The binder covers a stretch of β-sheet on a eumetazoan acylphosphatase, along with the loops beside it. This surface mixes nonpolar side chains with polar and positively charged ones.

Target sequence: MSLLDKLVRIAVSIIIIDLQYTRLTALEHSLAGWVMNTSHKTVVGQLQGKKASVRLMKKWLKETGSPKSRIDRCKFSNEKTISSLEFSTFTIRK

The starting binder, an antibody Fv: VH: QVQLVQSGAEVKKPGASVKVSCKASGYTFEFYVIHWVRQAPGQRLEWMGDILPVLDITGYNQKFKGRVTITRDTSASTAYMELSSLRSEDTAVYYCARDEPYRPVSWGQGTLVTVSS VL: DIVMTQSPLSLPVTPGEPASISCRSRQSLLDKYYGYLLAWYLQKPGQSPQLLIYKVSNRASGVPDRFSGSGSGTDFTLKISRVEAEDVGVYYCFQSFSGPNTFGGGTKLEIK

Folding the sequences together gives this model.
């Protein structure tokens, strides 16, 4: 498996985002995982897929915020290489 | 299955502190808010505060201003609640609960803290 | 703080009969994006609380369909269509709309 084909897992935390647009965009990048609202008015989740797809999704997440925001609107953590996807699709957890 | 196991009962004197632990299993600990709720004998449930472990973001009930500290150790899948400057009125059962956004669903077994001279 | 007022405080019920519990908040619990952030809990004697209803009317997993919730604005109701012996305990409403989160004062359901 080439380095471009390596699978990665990453955790995300986002201040405010539309969950449905996030899910659809993740699917467009062929990512598996999930997103969920928290009681702290934030969104958390996991993104899993090819390293290149995760990079594109990270860029999209950083760029979809409000132009007037001065706060870091998303954070990424716990990135690591995985041998297989832990999820079959990308869902919104209720 | 989701499980929250709390530390055992404690007896404290006024002015002391207590730290209750809540060990989680059966889910990805860092992504779910953990609430702390207490119940004094014969009284209603009372929300004390919460933590979102992945961001280390806490919220506190101002009633406990400055006396409650909520922390976590993500590597141990454990949340902690520390209550300082204990008074007899703090005698209660203390619960942790895992949030499934906007609703605590899975609850620990409770920890009785008795404050007496 | 959003004060949550329950009535009645005590509710003796004959098995098989319906029961109704009221919860009123001092302000609307409607969140623009998340809906009404109102839940109901049952605490059976000697046990931790258990979730019955969330977002006003959604039953939690494993909760019998004899439990139902309704309401809007500031006025919410929990109904039990046919009370069973296992339903005894204290019922609490709970809001997570505005911090600090708050519980109602509780309604003790007892079998006559």
């Amino acid at each position: 498996m080439s380095l471009l084909d390596k699978l990665v897992r990453i955790a995300v935390s986002i201040i405010i985002i539309d969950l449905q647009y996030t899910r659809l965009t993740a699917l467009e990048h062929s990512l598996a995982g999930w997103v969920m609202n928290t009681s702290h008015k934030t969104v958390v989740g996991q993104l899993q897929g090819k390293k290149a797809s995760v990079r594109l999704m990270k860029k999209w997440l950083k760029e979809t915020g409000s132009p007037k925001s001065r706060i870091d609107r998303c954070k990424f953590s716990n990135e690591k290489t995985i041998s297989s996807l832990e999820f079959s699709t990308f869902t919104i957890r209720k | 299955q989701v499980q929250l196991v709390q530390s055992g009962a404690e007896v404290k004197k006024p002015g002391a502190s207590v730290k209750v632990s809540c060990k989680a299993s059966g889910y990805t600990f860092e992504f779910y808010v953990i609430h702390w709720v207490r119940q004094a004998p014969g009284q209603r449930l009372e929300w004390m505060g919460d933590i979102l472990p992945v961001l280390d973001i806490t919220g506190y009930n101002q009633k406990f201003k400055g006396r409650v500290t909520i922390t976590r150790d993500t590597s141990a899948s454990t949340a902690y609640m520390e209550l300082s400057s204990l008074r007899s009125e703090d005698t209660a059962v203390y619960y942790c609960a895992r949030d499934e956004p906007y609703r605590p669903v899975s609850w620990g077994q409770g920890t009785l803290v008795t404050v007496s001279s | 703080d959003i004060v949550m007022t329950q009535s009645p405080l005590s509710l003796p019920v004959t098995p098989g009969e319906p029961a109704s519990i009221s919860c009123r908040s001092r302000q609307s619990l409607l969140d623009k994006y998340y809906g009404y952030l109102l839940a109901w809990y049952l605490q059976k004697p000697g046990q931790s609380p258990q979730l019955l209803i969330y977002k006003v009317s959604n039953r939690a997993s494993g909760v019998p369909d004899r439990f139902s919730g309704s309401g809007s604005g500031t006025d919410f109701t929990l109904k039990i269509s046919r009370v069973e012996a296992e339903d005894v305990g204290v019922y609490y409403c709970f809001q997570s709309f505005s911090g600090p989160n708050t519980f109602g004062g509780g309604t003790k359901l007892e079998i006559k």

All structures and binding effects here come from a prediction model, not from laboratory measurement. Numbering runs sequentially along each chain, without an antibody scheme. Binder residues are marked VH or VL; unmarked residues are the target's. Each mutant is built on and compared with the parent, the best design so far.

## Mutant 1

Does VH Y32→L/L55→N damage binding to the target?

Prediction: It does; binding suffers. In the parent, VH Y32 in CDR-H1 rests on M36 and hydrogen-bonds to R93, while VH L55 in CDR-H2 lies against S13 and K75. Leucine lacks tyrosine's hydroxyl, and asparagine offers less nonpolar surface than leucine. Either could matter, but the mutant cannot be placed reliably. The parent stays.

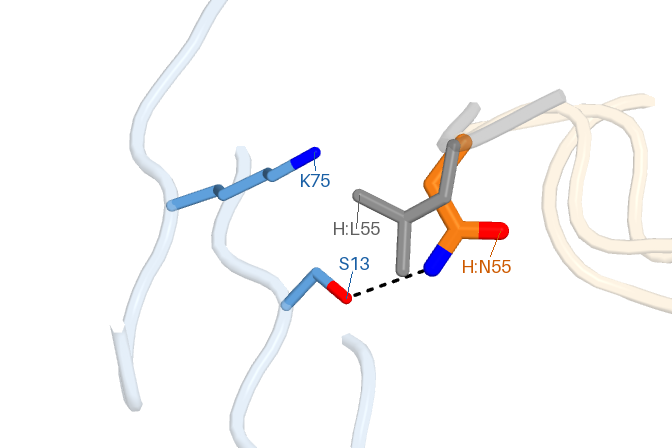
VH L55→N beside target S13 and K75, with the old side chain gray, the new one orange and target residues blue. The close-ups each come from a single predicted structure, whose polar contacts are dashed; a bond that most other predictions lack is treated as absent in the text.

## Mutant 2

Which direction does binding move with VH V33→S/VL Y34→N?

Prediction: Nowhere; it stays about flat. VH V33 only grazes T38, S39 and H40, and serine still brushes H40. In CDR-L1, VL Y34 leans on N37, whereas asparagine hydrogen-bonds to it, perhaps an even trade. Neither swap is kept.

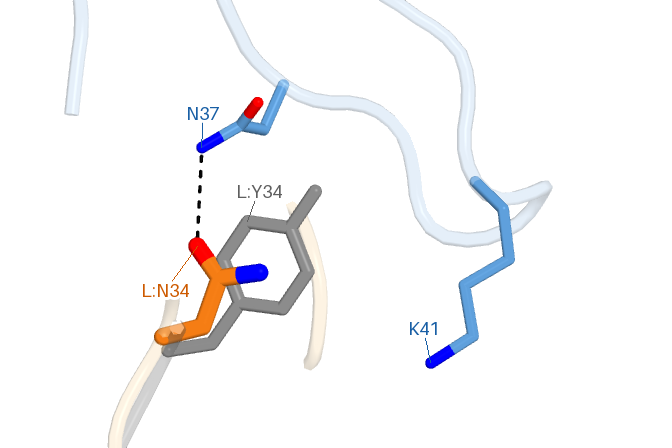
VL Y34→N with target N37 and K41.

## Mutant 3

Would VL D31→N/Y34→F hurt the binder's grip on the target?

Prediction: Yes, it would weaken binding. The parent's VL D31 forms a salt bridge with K41, and VL Y34 contacts N37. The swaps remove a charge and a hydroxyl, leaving an uncertain pose. Losing the charge pair is the likelier cause, though it is not tested alone. Both swaps are dropped.

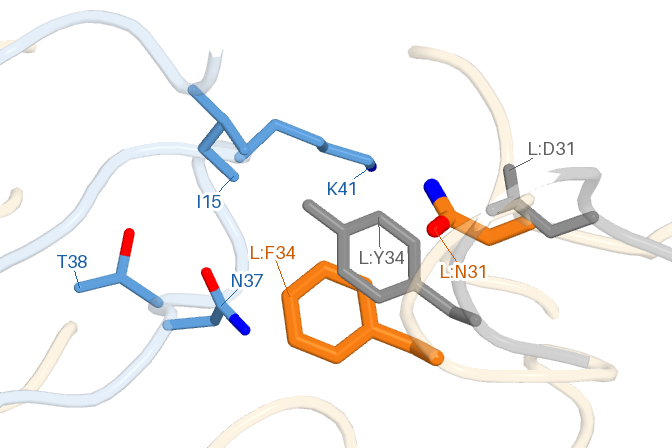
VL D31→N/Y34→F with target I15, N37, T38 and K41.

## Mutant 4

Would VH Y32→I/VL L37→F be a gain or a loss for binding?

Prediction: A loss. Isoleucine has neither a ring to lay against M36 nor a polar group to offer R93, as VH Y32 does. VL L37 only skims K41, but a bulkier phenylalanine might disturb its own loop. With no dependable pose, the cause remains open, and the parent stands.

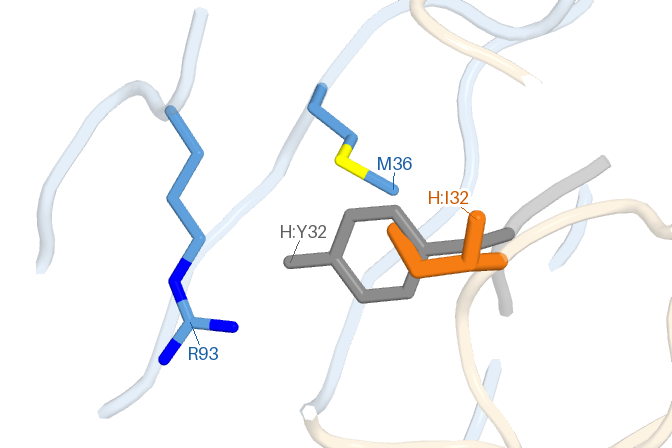
VH Y32→I with target M36 and R93.

## Mutant 5

If you introduce VH F31→D/L55→I/Y102→S, does binding go down?

Prediction: Yes, it drops. VH F31 covers A11, W34, V44 and Q46; VH L55 meets S13 and K75; and VH Y102 in CDR-H3 holds T38 and S39 through packing and hydrogen bonds. Removing two rings at once may cost too much contact. No clear binding mode emerges, and nothing carries forward.

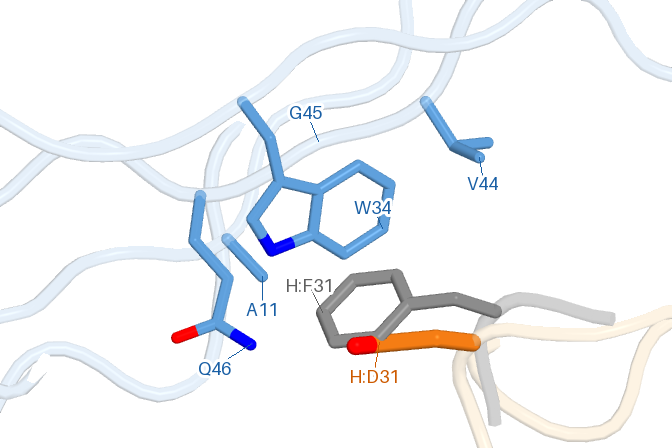
VH F31→D, laid onto the parent's pose, with target A11, W34, V44, G45 and Q46.

## Mutant 6

Does VH F31→D/L52→V/I57→L damage binding?

Prediction: It does; binding weakens. Besides removing the VH F31 ring, this mutant shortens VH L52, which sits against T38 and H40, and reshapes VH I57, another neighbor of H40. Packing may loosen in both regions, although the new contacts are too uncertain to read. The parent remains.

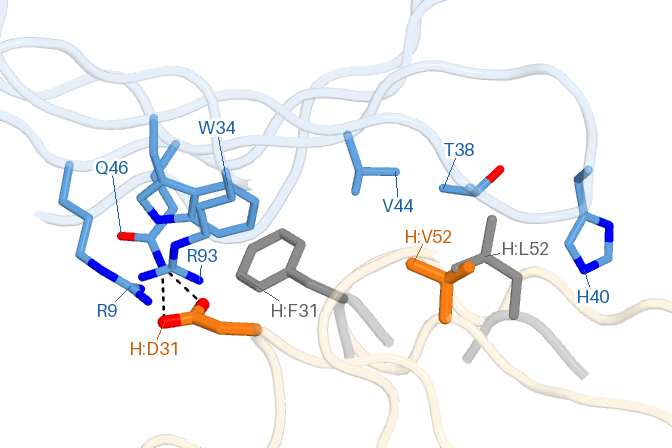
VH F31→D/L52→V with target R9, W34, T38, H40, V44, Q46 and R93.

## Mutant 7

Which way does binding move with VH D50→W/G59→D?

Prediction: Downward. VH D50 nestles against H40 and hydrogen-bonds to it, while VH G59 hardly reaches it. Tryptophan plausibly crowds the histidine while taking away its acidic partner, though the second swap may contribute. The mutant finds no convincing fit and is set aside.

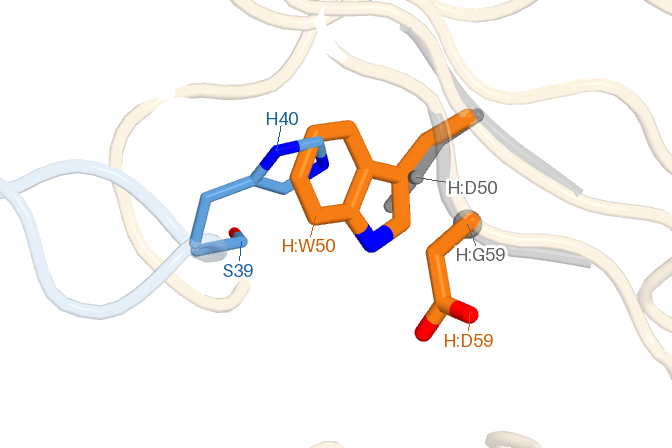
VH D50→W/G59→D, laid onto the parent's pose, with target S39 and H40.

## Mutant 8

Would VH Y32→Q/I57→V/D99→Y loosen the binder's grip?

Prediction: Yes, it would weaken binding. The parent uses VH Y32 at M36 and R93, VH I57 at H40, and VH D99 for a hydrogen bond to S39. The swaps remove a ring, trim a methyl group and replace a small acid with a large aromatic. Any could explain the unresolved pose, and none is retained.

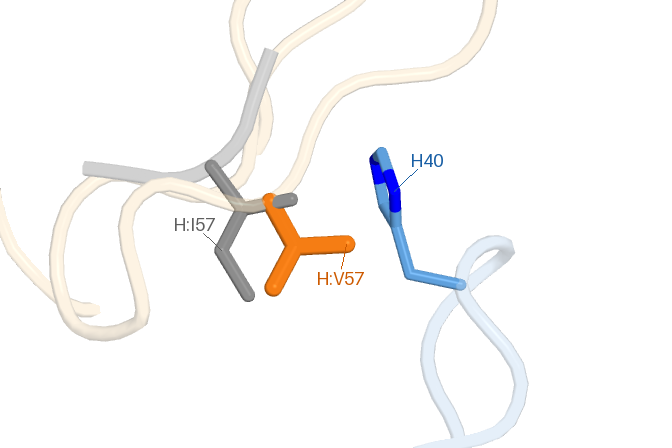
VH I57→V with target H40.

## Mutant 9

Is VH V33→N/VH T58→Q/VL Y34→N a gain or a loss?

Prediction: A loss. VL Y34→N, facing N37, appears tolerated in mutant 2, so suspicion falls on the VH swaps. Yet VH V33 and VH T58 make only glancing contact around H40, and the mutant's placement is unreliable, so contacts do not explain this result. The parent is unchanged.

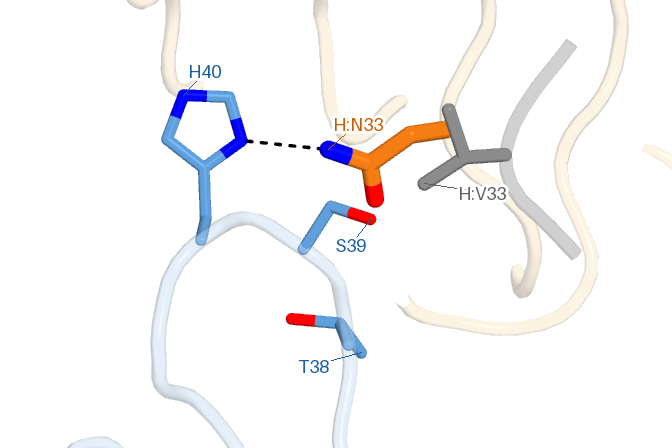
VH V33→N with target T38, S39 and H40.

## Mutant 10

If you introduce VH I57→E/G59→H, does binding go down?

Prediction: No, it goes up. VH I57 offers H40 only nonpolar contact, and VH G59 almost none. Glutamate and histidine each press against H40 and hydrogen-bond to it, and VH V33 now settles against it too. A histidine ring can both donate and accept hydrogen bonds, which probably suits these polar partners. Both swaps enter the new parent.

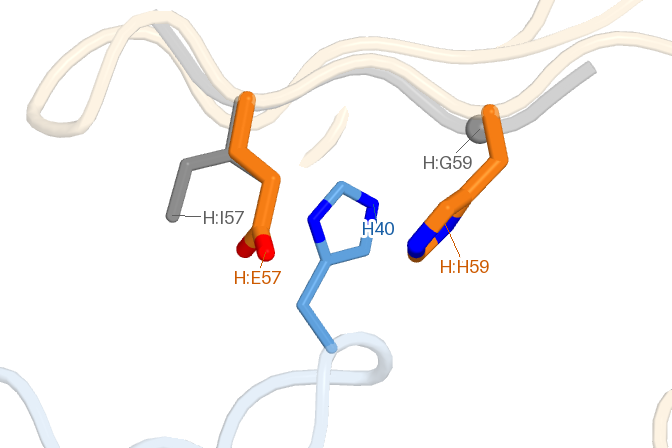
VH I57→E/G59→H with target H40.

## Mutant 11

Does VH F31→W/Y102→K damage binding to the target?

Prediction: It does; binding suffers badly. Tryptophan may be too large for the place VH F31 occupies among A11, W34, V44, G45 and Q46. Lysine removes the VH Y102 ring from S39 and could bring positive charge near K41. There is no trustworthy pose to confirm either idea, and both swaps are discarded.

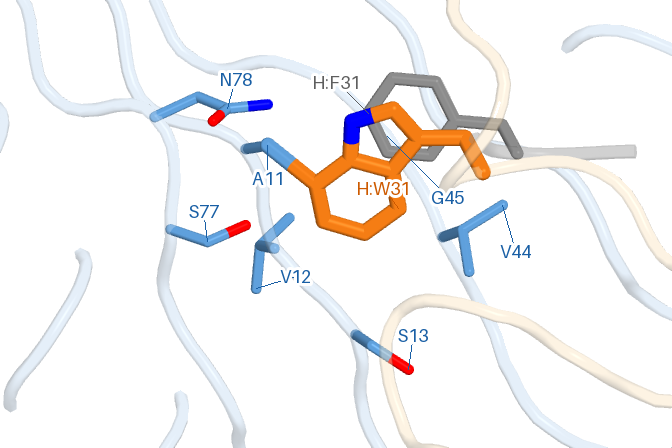
VH F31→W with target A11, V12, S13, V44, G45, S77 and N78.

## Mutant 12

Which direction does binding move with VH E57→I/H59→G/Y102→P?

Prediction: Sharply downward. The first two swaps remove the newly gained hydrogen-bond partners of H40, making this the starting design plus a proline. Unlike that design, it has no settled pose. Proline restricts the loop and lacks a backbone NH, so it may break the backbone hydrogen bond between VH Y102 and S39. The parent stays.

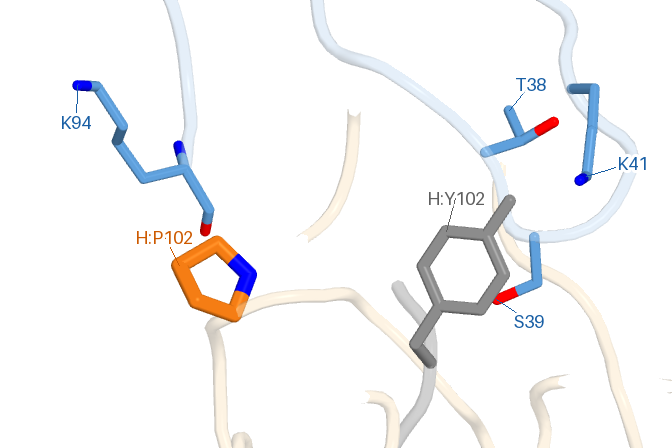
VH Y102→P, laid onto the parent's pose, with target T38, S39, K41 and K94.

## Mutant 13

Would VH F31→D/V33→S hurt the binder's grip?

Prediction: Yes, it would weaken binding. Aspartate keeps contact with W34 and forms a salt bridge with R93, but gives up the rest of the phenylalanine's patch. Serine loses valine's contact with H40. The binder shifts: the VH V54 backbone gains a hydrogen bond to N78, while VH L55 leaves K75 and VH E57 leaves H40. The losses seem to outweigh the gains, and the parent stands.

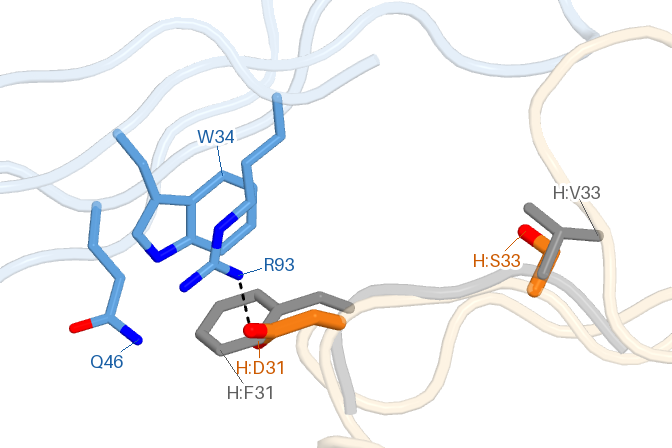
VH F31→D/V33→S with target W34, Q46 and R93, the parent laid onto the mutant's pose.

## Mutant 14

Would VH L55→D/Y102→K be a gain or a loss for binding?

Prediction: A large loss. VH L55 lies against S13, T42 and K75, where burying a charge may be costly, and VH Y102 rests on S39. Both mutants carrying this lysine fare very poorly and lack a clear pose, which suggests it is unwelcome without isolating it. Neither swap is kept.

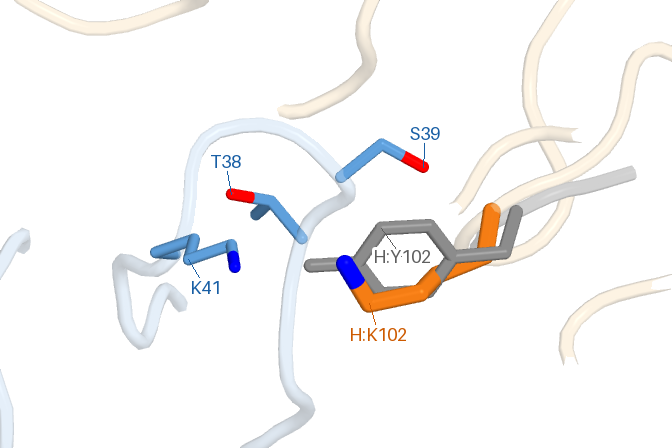
VH Y102→K, laid onto the parent's pose, with target T38, S39 and K41.

## Mutant 15

If you introduce VH V54→I/Y102→F, does binding go down?

Prediction: No, it rises. Phenylalanine preserves tyrosine's packing and backbone hydrogen bond at S39 and also reaches K41, as VL Y34 now does. Isoleucine adds A11 to valine's light contacts with S13, V44 and S77. Slightly more nonpolar surface may help at either site. The swaps carry forward together as the new parent.

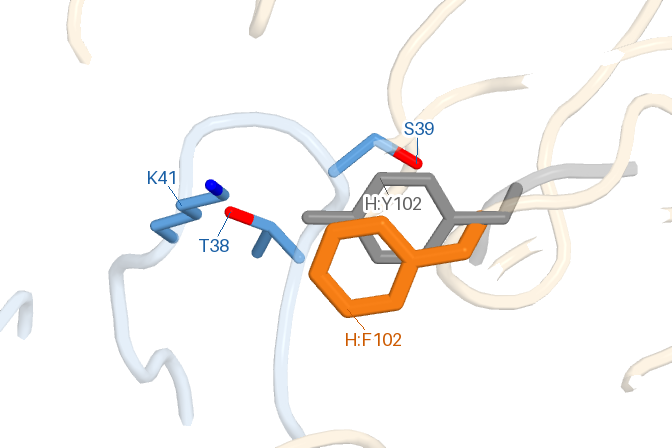
VH Y102→F with target T38, S39 and K41.

## Mutant 16

Does VH F31→D/VH P104→L/VL S96→W damage binding?

Prediction: It doesn't; binding improves. Aspartate again trades phenylalanine's broad patch for contact with W34 and a salt bridge to R93. In CDR-L3, tryptophan reaches S39 where serine has no lasting contact; VH position 104 has none before or after. As the binder shifts, VH E30 pairs with R9, VH I54 settles on A11, VH L52 moves from T38 and H40 to V44, and VH V33 leaves H40.

Earlier mutants with VH F31→D all fare worse, so its value probably depends on the surrounding residues, unless the other swaps simply outweigh it. All three are kept.

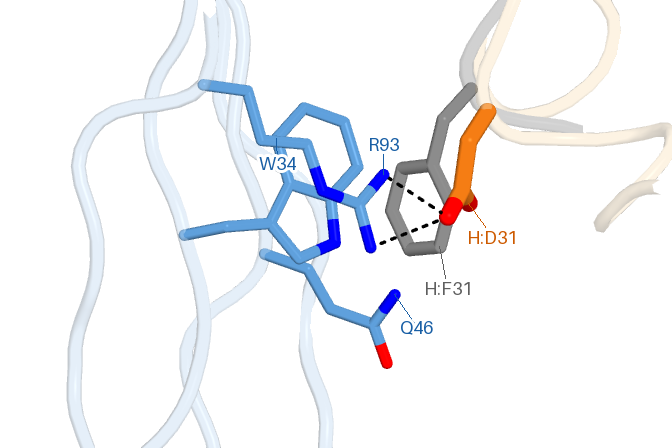
VH F31→D with target W34, Q46 and R93, the parent laid onto the mutant's pose.

## What the target wants

Mutant 16 is the best design overall: VH: QVQLVQSGAEVKKPGASVKVSCKASGYTFEDYVIHWVRQAPGQRLEWMGDILPILDETHYNQKFKGRVTITRDTSASTAYMELSSLRSEDTAVYYCARDEPFRLVSWGQGTLVTVSS VL: DIVMTQSPLSLPVTPGEPASISCRSRQSLLDKYYGYLLAWYLQKPGQSPQLLIYKVSNRASGVPDRFSGSGSGTDFTLKISRVEAEDVGVYYCFQWFSGPNTFGGGTKLEIK

It carries VH F31→D/V54→I/I57→E/G59→H/Y102→F/P104→L and VL S96→W. Its predicted binding is far better than the starting design's, with moderate confidence in the modelled interface.

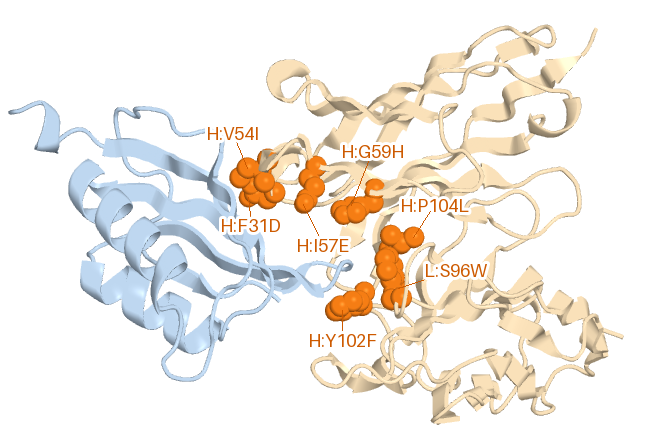
The final complex, target pale blue and binder pale orange, with side chains that differ from the start as orange spheres.

The predictions favor a close hold on target S39, H40 and K41. Polar VH D50 and VH H59 hydrogen-bond to H40, and VH D99 to S39. Aromatic VH F102 and VL W96 lie against S39, while acidic VL D31 pairs with K41 and VL Y34 spans N37 and K41.

Across the sheet, they favor aliphatic side chains at VH 52, 54 and 55 over the patch around A11 and V44, and tyrosine at VH 32 against M36. Acids meet the surrounding positive charges: VH E30 with R9, VH D31 with R93, and VH E57, in the final pose, with K75.

They disfavor lysine, proline or serine at VH 102, tryptophan at VH 31 or 50, polar residues at VH 55, and losing VH Y32, VH D99 or VL D31. Because these swaps all come in combinations, each warning is provisional.